# Designing a minibinder against an S23 ribosomal protein

The starting design is a 74-residue minibinder that lays two helices against a mostly helical face of its target, an S23 ribosomal protein from Bacteroidota. Every structure and every change in binding described here comes from computation, with nothing measured.

Target sequence: MKRFEDLEVYQKAFEFSIKIYKITSSKIFDSNIKNQIQRAVLSIPLNIAEGFELQSNKQFVKFLYISKGSSGEVRSLLRICERLEYLESKNVQELIIESENISKQLSKFINYLKRSEIY

Starting binder: GESWFSEEDRELYEALKRAMESFFLNARARRGARDKDGNPLYYDDDTARKYIQEEFMDKLQDLMRKLFEENESQ

Predicted structure:
């Protein structure tokens, strides 16, 4: 039975992770920055799925906050990559918007879960 | 916006999706795991979760690195 894969925010975070890996796999990237952004972006869908599998709204919210924190880390690293000229501003702008949309979806989901009587 | 995905990227997307699904099925099976002598492999379920998640993140990063290897550009 597949459940976390049906979540829109998981699907978006997963697709976002692939985009980040594609754009950051060039040789121009410093290996430390590359590792940091790639690990941070994978943390988003991983923690959504992990929290879902705990079958507890309180635990799920905790992991969704971890995912939201990781989304913010990716945004910060994207700005650094832009300043260091590893990424073009146009691409950074698109990815920032996508990360912000994921963060908004996470916040809406967190608020939904907190309003549940079984929270 | 513009598509970030080619047809080849779709295959990579599906491979990664299957890896994530397989990980969580395996992690569920391993959470209460015991060795051959019946001793718990982990101190408690939260500790087991932490170690399994870190192990998976390392393997997932390795898989992603192989799928997007830059040494074969073109």
């Amino acid at each position: 039975m597949k459940r976390f894969e049906d979540l829109e925010v998981y699907q978006k975070a997963f697709e976002f992770s692939i985009k980040i890996y594609k754009i950051t796999s060039s040789k121009i990237f410093d290996s430390n920055i590359k590792n940091q952004i790639q690990r941070a972006v994978l943390s988003i869908p991983l923690n959504i799925a992990e929290g879902f599998e705990l079958q507890s709204n309180k635990q799920f919210v905790k992991f969704l906050y971890i995912s939201k924190g990781s989304s913010g880390e990716v945004r910060s690293l994207l700005r650094i990559c832009e300043r260091l000229e590893y990424l073009e501003s146009k691409n950074v702008q698109e990815l920032i918007i996508e990360s912000e949309n994921i963060s908004k979806q996470l916040s809406k989901f967190i608020n939904y879960l907190k309003r549940s009587e079984i929270y | 916006g513009e598509s970030w995905f080619s047809e080849e990227d779709r295959e990579l997307y599906e491979a990664l999706k299957r890896a994530m699904e397989s990980f969580f099925l395996n992690a569920r099976a391993r959470r209460g795991a015991r060795d051959k002598d019946g001793n718990p492999l982990y101190y408690d379920d939260d500790t087991a979760r932490k170690y399994i998640q870190e192990e998976f993140m390392d393997k997932l990063q390795d898989l992603m690195r192989k799928l997007f290897e830059e040494n074969e550009s073109q």

The binder's first helix runs past the target's F14, I18 and F4, while its second crosses the target's R39, L42 and L46. Near the binder's N-terminus, W4 and F5 rest against the target's K19. Each trial mutates the running best, which at first is this design.

## The polar middle of the second helix

What is your verdict on Q53W/E54Y: a help, a hindrance or neither? A hindrance, by prediction. The binder's Q53 lies against the target's L46 and hydrogen-bonds to N47, while the binder's E54 forms a salt bridge with the target's R39. With aromatic rings at both positions, the binder cannot be placed reliably, so its new contacts are unknown. Added bulk or lost polar pairing could be responsible, and the starting design stays.

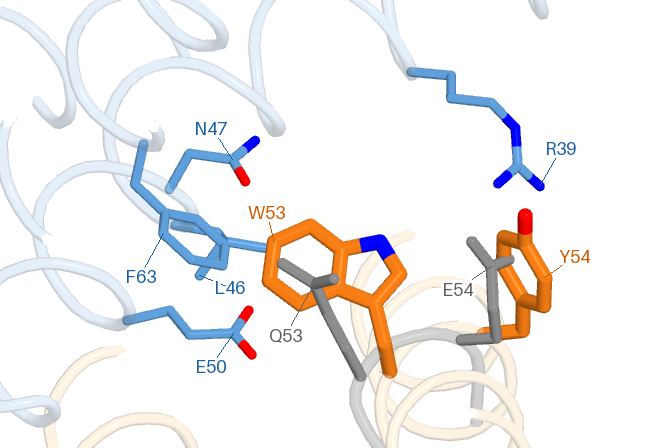
Q53W/E54Y near the target's R39, L46 and N47, with old side chains in gray, new ones in orange and target residues in blue. These views use one predicted model apiece and draw its polar contacts as dashes; the text goes by what most predictions agree on, which may be fewer bonds.

## The first helix and its neighbours

Is F24V favourable or unfavourable for binding? Favourable, as modelled. In the first helix, the binder's F24 meets the target's F4, L46, A49 and E50. Valine keeps F4 and reaches E53, while the binder's F23 picks up the target's L46 and E50, and its L16 picks up L42. A smaller hydrophobic group probably lets the helix settle more comfortably. F24V is carried forward.

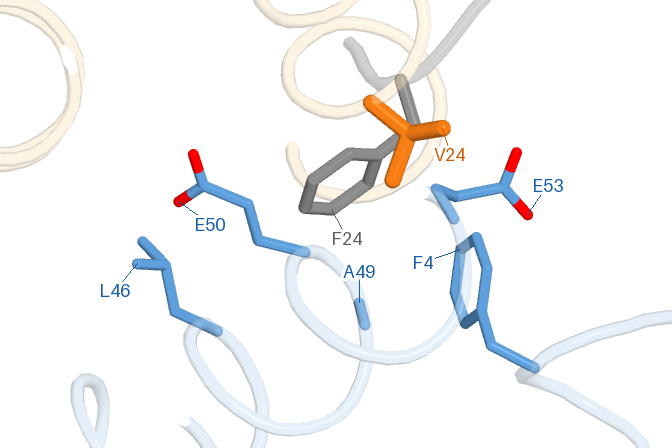
F24V beside the target's F4, L46, A49, E50 and E53.

Does K17T/E21R leave binding better or worse than in the running best? Better, the prediction says. The binder's K17 leans on the target's F14, whereas threonine contacts the target's E5 and hydrogen-bonds to Y10. One turn along, the binder's E21 sits close to the target's E5, negative beside negative. Arginine replaces that repulsion with salt bridges to the target's E5 and E53 and also touches F4, though it comes near the positive R3. Charge matching is a plausible reason, but the mutations are not tested separately. Both are kept.

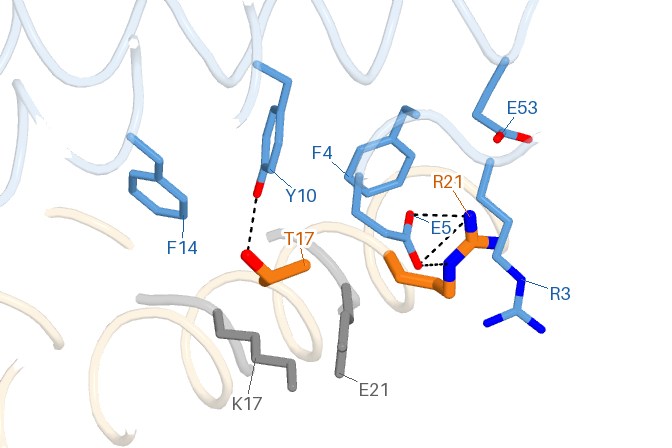
K17T/E21R among the target's R3, F4, E5, Y10, F14 and E53.

Would L16F/L60A be a gain or a loss? A predicted loss. The binder's L16, in the first helix, touches the target's F14, and its L60, in the second, touches L42. Phenylalanine reaches both target residues, but alanine hardly reaches L42, and the binder's M20 loses the target's F14. The ring may displace its neighbours, or the alanine may leave a gap. Both leucines stay.

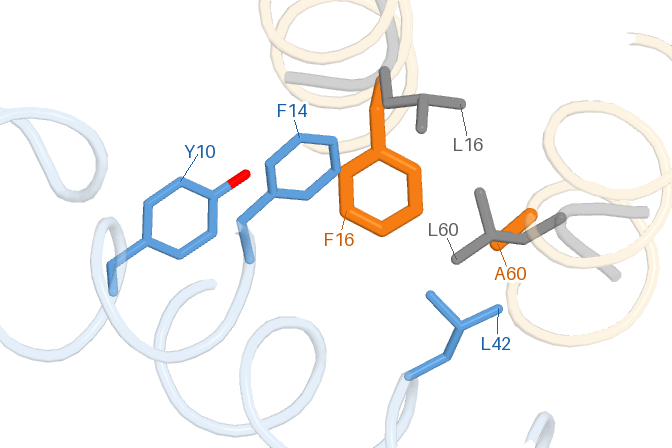
L16F/L60A with the target's Y10, F14 and L42.

Is M20A/R65K worth making? Probably not, as binding is predicted to fall. The binder's M20 reaches from the first helix to the target's F4, F14, L46 and A49, a hydrophobic patch that alanine only skims. In the second helix, the binder's R65 hydrogen-bonds to the target's N35, while lysine finds no lasting partner. Either loss could matter, and the pair is dropped.

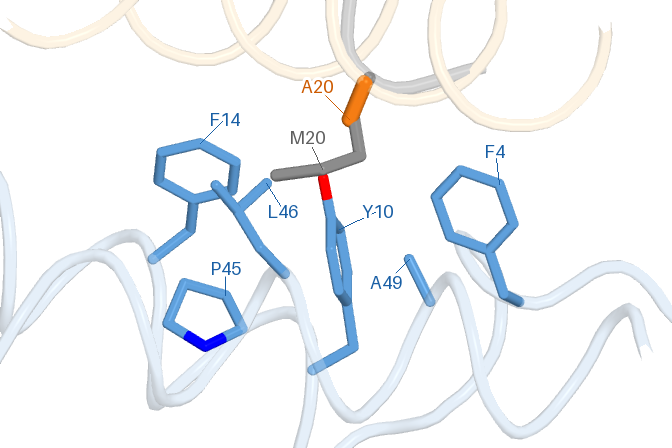
M20A facing the target's F4, Y10, F14, P45, L46 and A49.

Should L16I/L60M keep, gain or lose binding? It is expected to lose a great deal. Isoleucine at binder position 16 still touches the target's F14, but methionine at 60 only brushes L42. The binder's Y13 also loses the target's Q11 and I18, and its T17 loses the hydrogen bond to Y10. Both mutations preserve hydrophobic character, so side-chain shape may be what matters, although the contacts do not fully explain so large a drop. The running best stands.

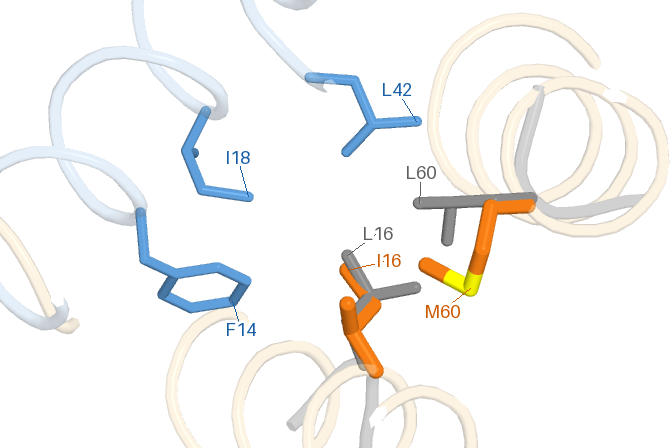
L16I/L60M near the target's F14, I18 and L42.

## Around the target's R39 and L42

Is E54L a help, a hindrance or neither? Neither, really, with predicted binding about level. The binder's E54 gives up its salt bridge to the target's R39, and leucine makes only glancing contact there. This bridge seems dispensable, perhaps because the binder's D58 is also placed to pair with that arginine. With nothing gained, E54 stays.

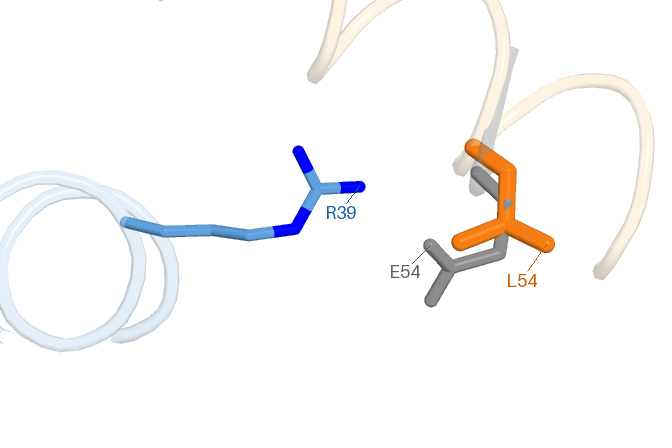
E54L beside the target's R39.

Would you call M57Y favourable or unfavourable? Strongly unfavourable, by prediction. From the middle of the second helix, the binder's M57 fits against the target's R39, L42, S43 and L46. Tyrosine adds a hydrogen bond to S43 but loses L42, and the binder's Q61 loses its hydrogen bond to the target's R39. New polar contacts elsewhere do not make up the difference. The rigid ring is probably too large for this site, and it is discarded.

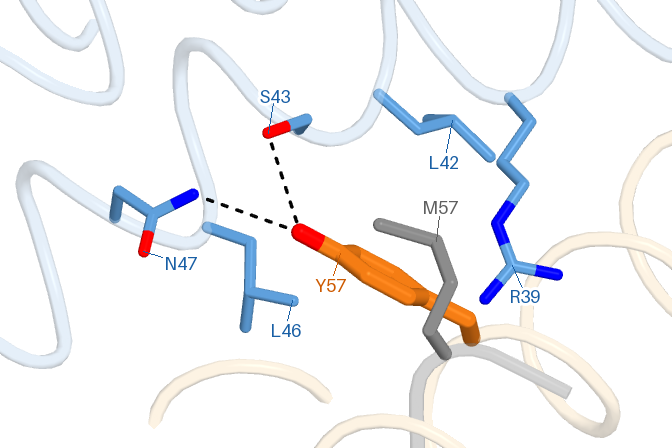
M57Y among the target's R39, L42, S43, L46 and N47.

With A27Q/M57I, does the binder hold the target more tightly or less tightly than the running best does? More tightly, as computed. The binder's A27, in the first helix, has no consistent contact, and glutamine there just grazes the target's E50. Isoleucine at binder position 57 retains methionine's partners, the target's R39, L42, S43 and L46. Meanwhile the binder's L16 gains the target's I18, and its M20 gains Y10 and P45. A compact side chain at 57 may seat both helices more snugly, though glutamine's share cannot be separated out. Both mutations join the running best.

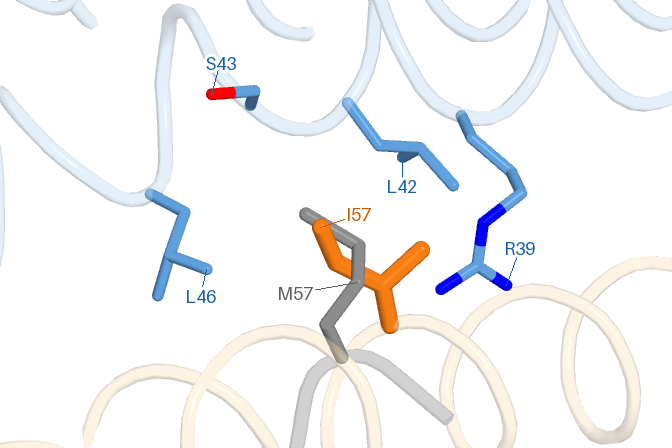
M57I against the target's R39, L42, S43 and L46.

## The binder's ends, loops and flanks

Is E2L/W4K a gain or a loss? A large loss is predicted. Binder position 2 stays clear of the target as either glutamate or leucine. The binder's W4, in the same loop, lies across the target's E15 and K19, and lysine gives up those contacts and sits near the target's K12, another positive charge. The binder's Y13 and L16 also lose the target's E15 and I18, respectively. Losing the broad ring and adding repulsion is the likelier cause, though it is not isolated. Neither mutation is kept.

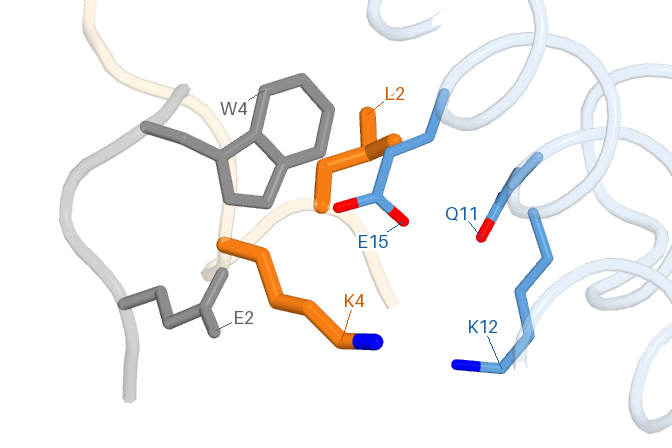
W4K/E2L near the target's Q11, K12 and E15, with the old binder laid onto the new pose.

Might Y43P/L60S be worth adopting? Probably not, since weaker binding is expected. Binder position 43, in the loop between the helices, has no regular target contact before or after. Serine at binder position 60 still touches the target's L42, but offers a small polar group to a hydrophobic partner. Farther away, the binder's T17 loses its hydrogen bond to the target's Y10, and its R28 loses its bonds to E53 and Q55. Proline could also be reshaping the loop, so the cause is uncertain. The pair is set aside.

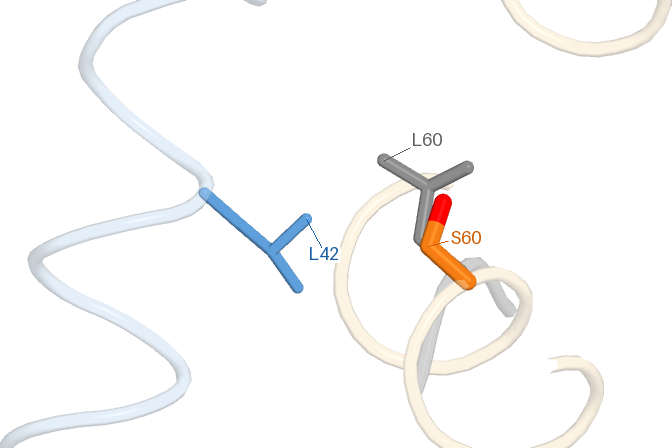
L60S next to the target's L42.

Do you expect S73A to keep, gain or lose binding? It is predicted to keep it. Binder position 73 lies at the far end of the second helix, where neither serine nor alanine engages the target. A few distant contacts shift with no apparent net effect, and S73 remains.

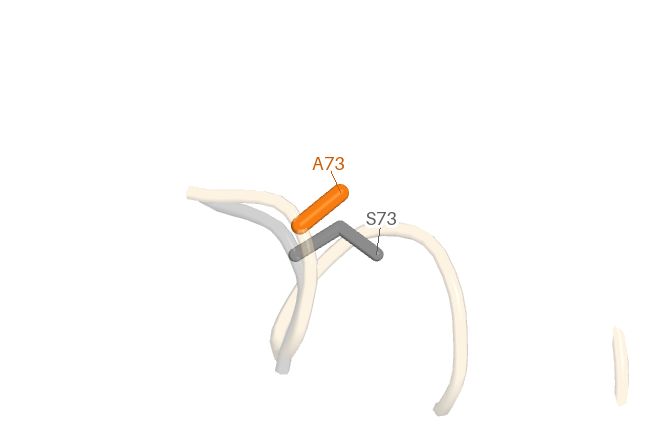
S73A, with no target residue close enough to be drawn.

How would you judge V24L/R28Q: help, hindrance or neither? A hindrance, according to the prediction. Leucine at binder position 24 keeps valine's contacts with the target's F4, A49 and E50 but loses E53. A turn farther along the first helix, the binder's R28 forms a salt bridge with the target's E53 and a hydrogen bond with Q55, and neutral glutamine holds neither. The lost charge pairing may be to blame, as may the extra bulk at 24, which would fit valine's advantage over phenylalanine. The running best is unchanged.

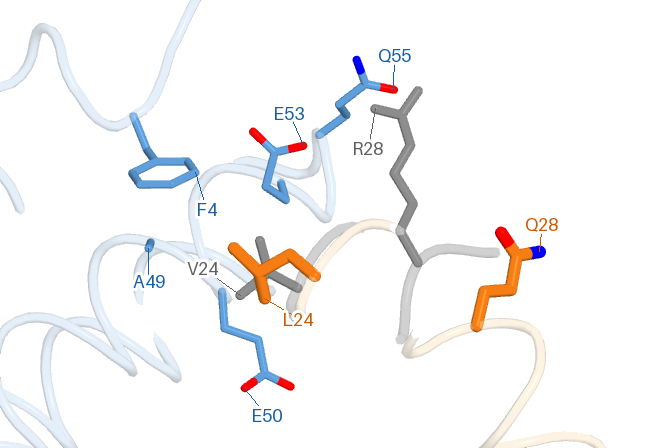
V24L/R28Q beside the target's F4, A49, E50, E53 and Q55.

Is R31P/D46N favourable or unfavourable? Unfavourable, as modelled. The binder's R31, in the connecting loop, rests against the target's L54, and its D46, early in the second helix, forms a salt bridge with the target's K62. Proline and asparagine keep neither contact, and the binder's R28 loses its hydrogen bond to the target's Q55. These peripheral contacts may help secure this end of the binder, though proline also restricts the backbone. Neither mutation is adopted.

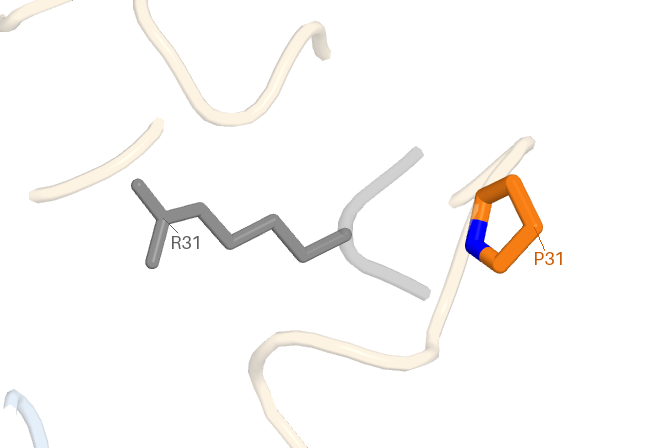
R31P, with the old binder laid onto the new pose and no target residue close enough to be drawn.

## The target's N-terminal patch and the opposite edge

Will R21Y/Q61E bind better or worse than the running best? Far worse, by prediction. The binder's R21 lies against the target's F4 and forms a salt bridge with E5, while the binder's Q61 hydrogen-bonds to the target's N35, Q38 and R39. Tyrosine removes the positive charge, and glutamate, though it might seem to suit R39, lacks glutamine's ability to donate hydrogen bonds. No trustworthy bound arrangement emerges, so these explanations remain inferences. Both mutations are dropped.

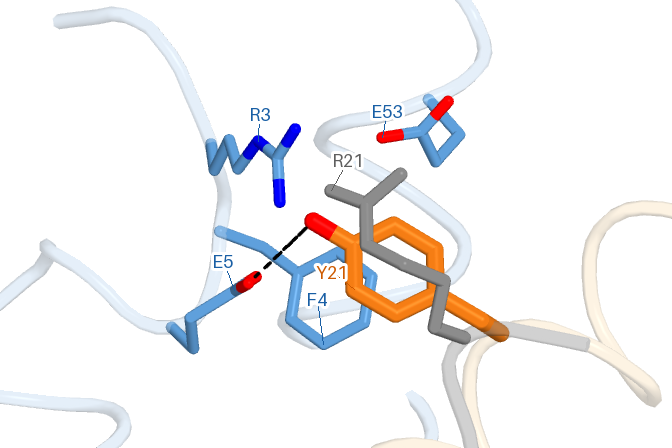
R21Y near the target's R3, F4, E5 and E53.

Would M20A on its own be a gain or a loss? A computed loss. In the running best, the binder's M20 spans the target's F4, Y10, F14, P45, L46 and A49. Alanine makes only faint contact with F4, Y10 and F14, probably leaving the patch underfilled. With no accompanying R65K, this trial ties the predicted loss to removing the methionine, so M20 stays.

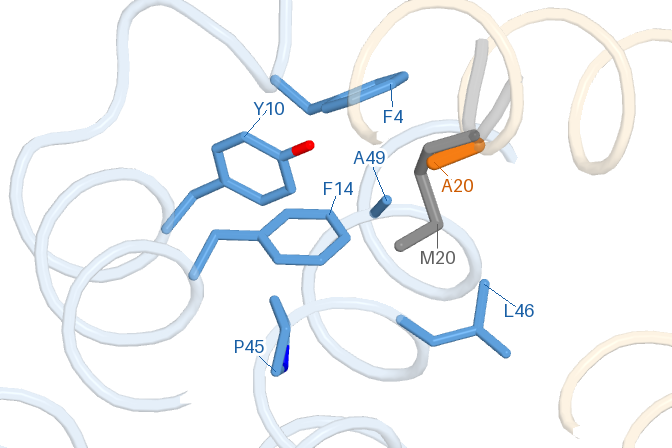
M20A alone, facing the target's F4, Y10, F14, P45, L46 and A49.

## What this target wants from a binder

The best design overall carries K17T/E21R/F24V/A27Q/M57I. Its interface is modelled with confidence, and it is predicted to bind far better than the starting design.

Final binder: GESWFSEEDRELYEALTRAMRSFVLNQRARRGARDKDGNPLYYDDDTARKYIQEEFIDKLQDLMRKLFEENESQ

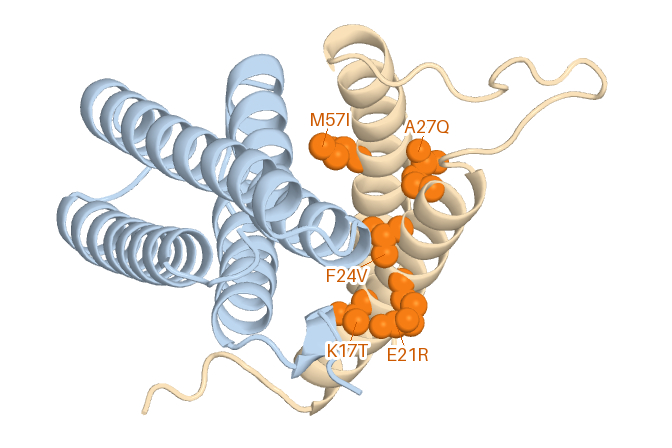
The final complex, with the target in pale blue, the binder in pale orange and side chains that differ from the start as orange spheres.

The predictions favour hydrophobic side chains sized to their sites. Binder position 20 needs the reach of methionine to cover the patch around the target's F4, F14 and L46, while position 24 prefers compact valine. Position 57, facing the target's L42 and L46, suits isoleucine or methionine. Leucines at 16 and 60 and tryptophan at 4 look worth preserving, although their replacements are only tested in pairs.

Around this core, the predictions favour complementary polar groups: arginines at binder positions 21 and 28 for the target's E5 and E53, threonine at 17 for Y10, aspartate at 46 for K62, and glutamines at 53 and 61 for N47 and the region around R39. That evidence also comes from paired mutations. Binder positions 54 and 73 each tolerate a single substitution.

The clearest things to avoid are an aromatic ring at binder position 24 or 57 and a short side chain at 20. The predictions also caution against placing like charges together, such as glutamate beside the target's E5 or lysine beside its K12.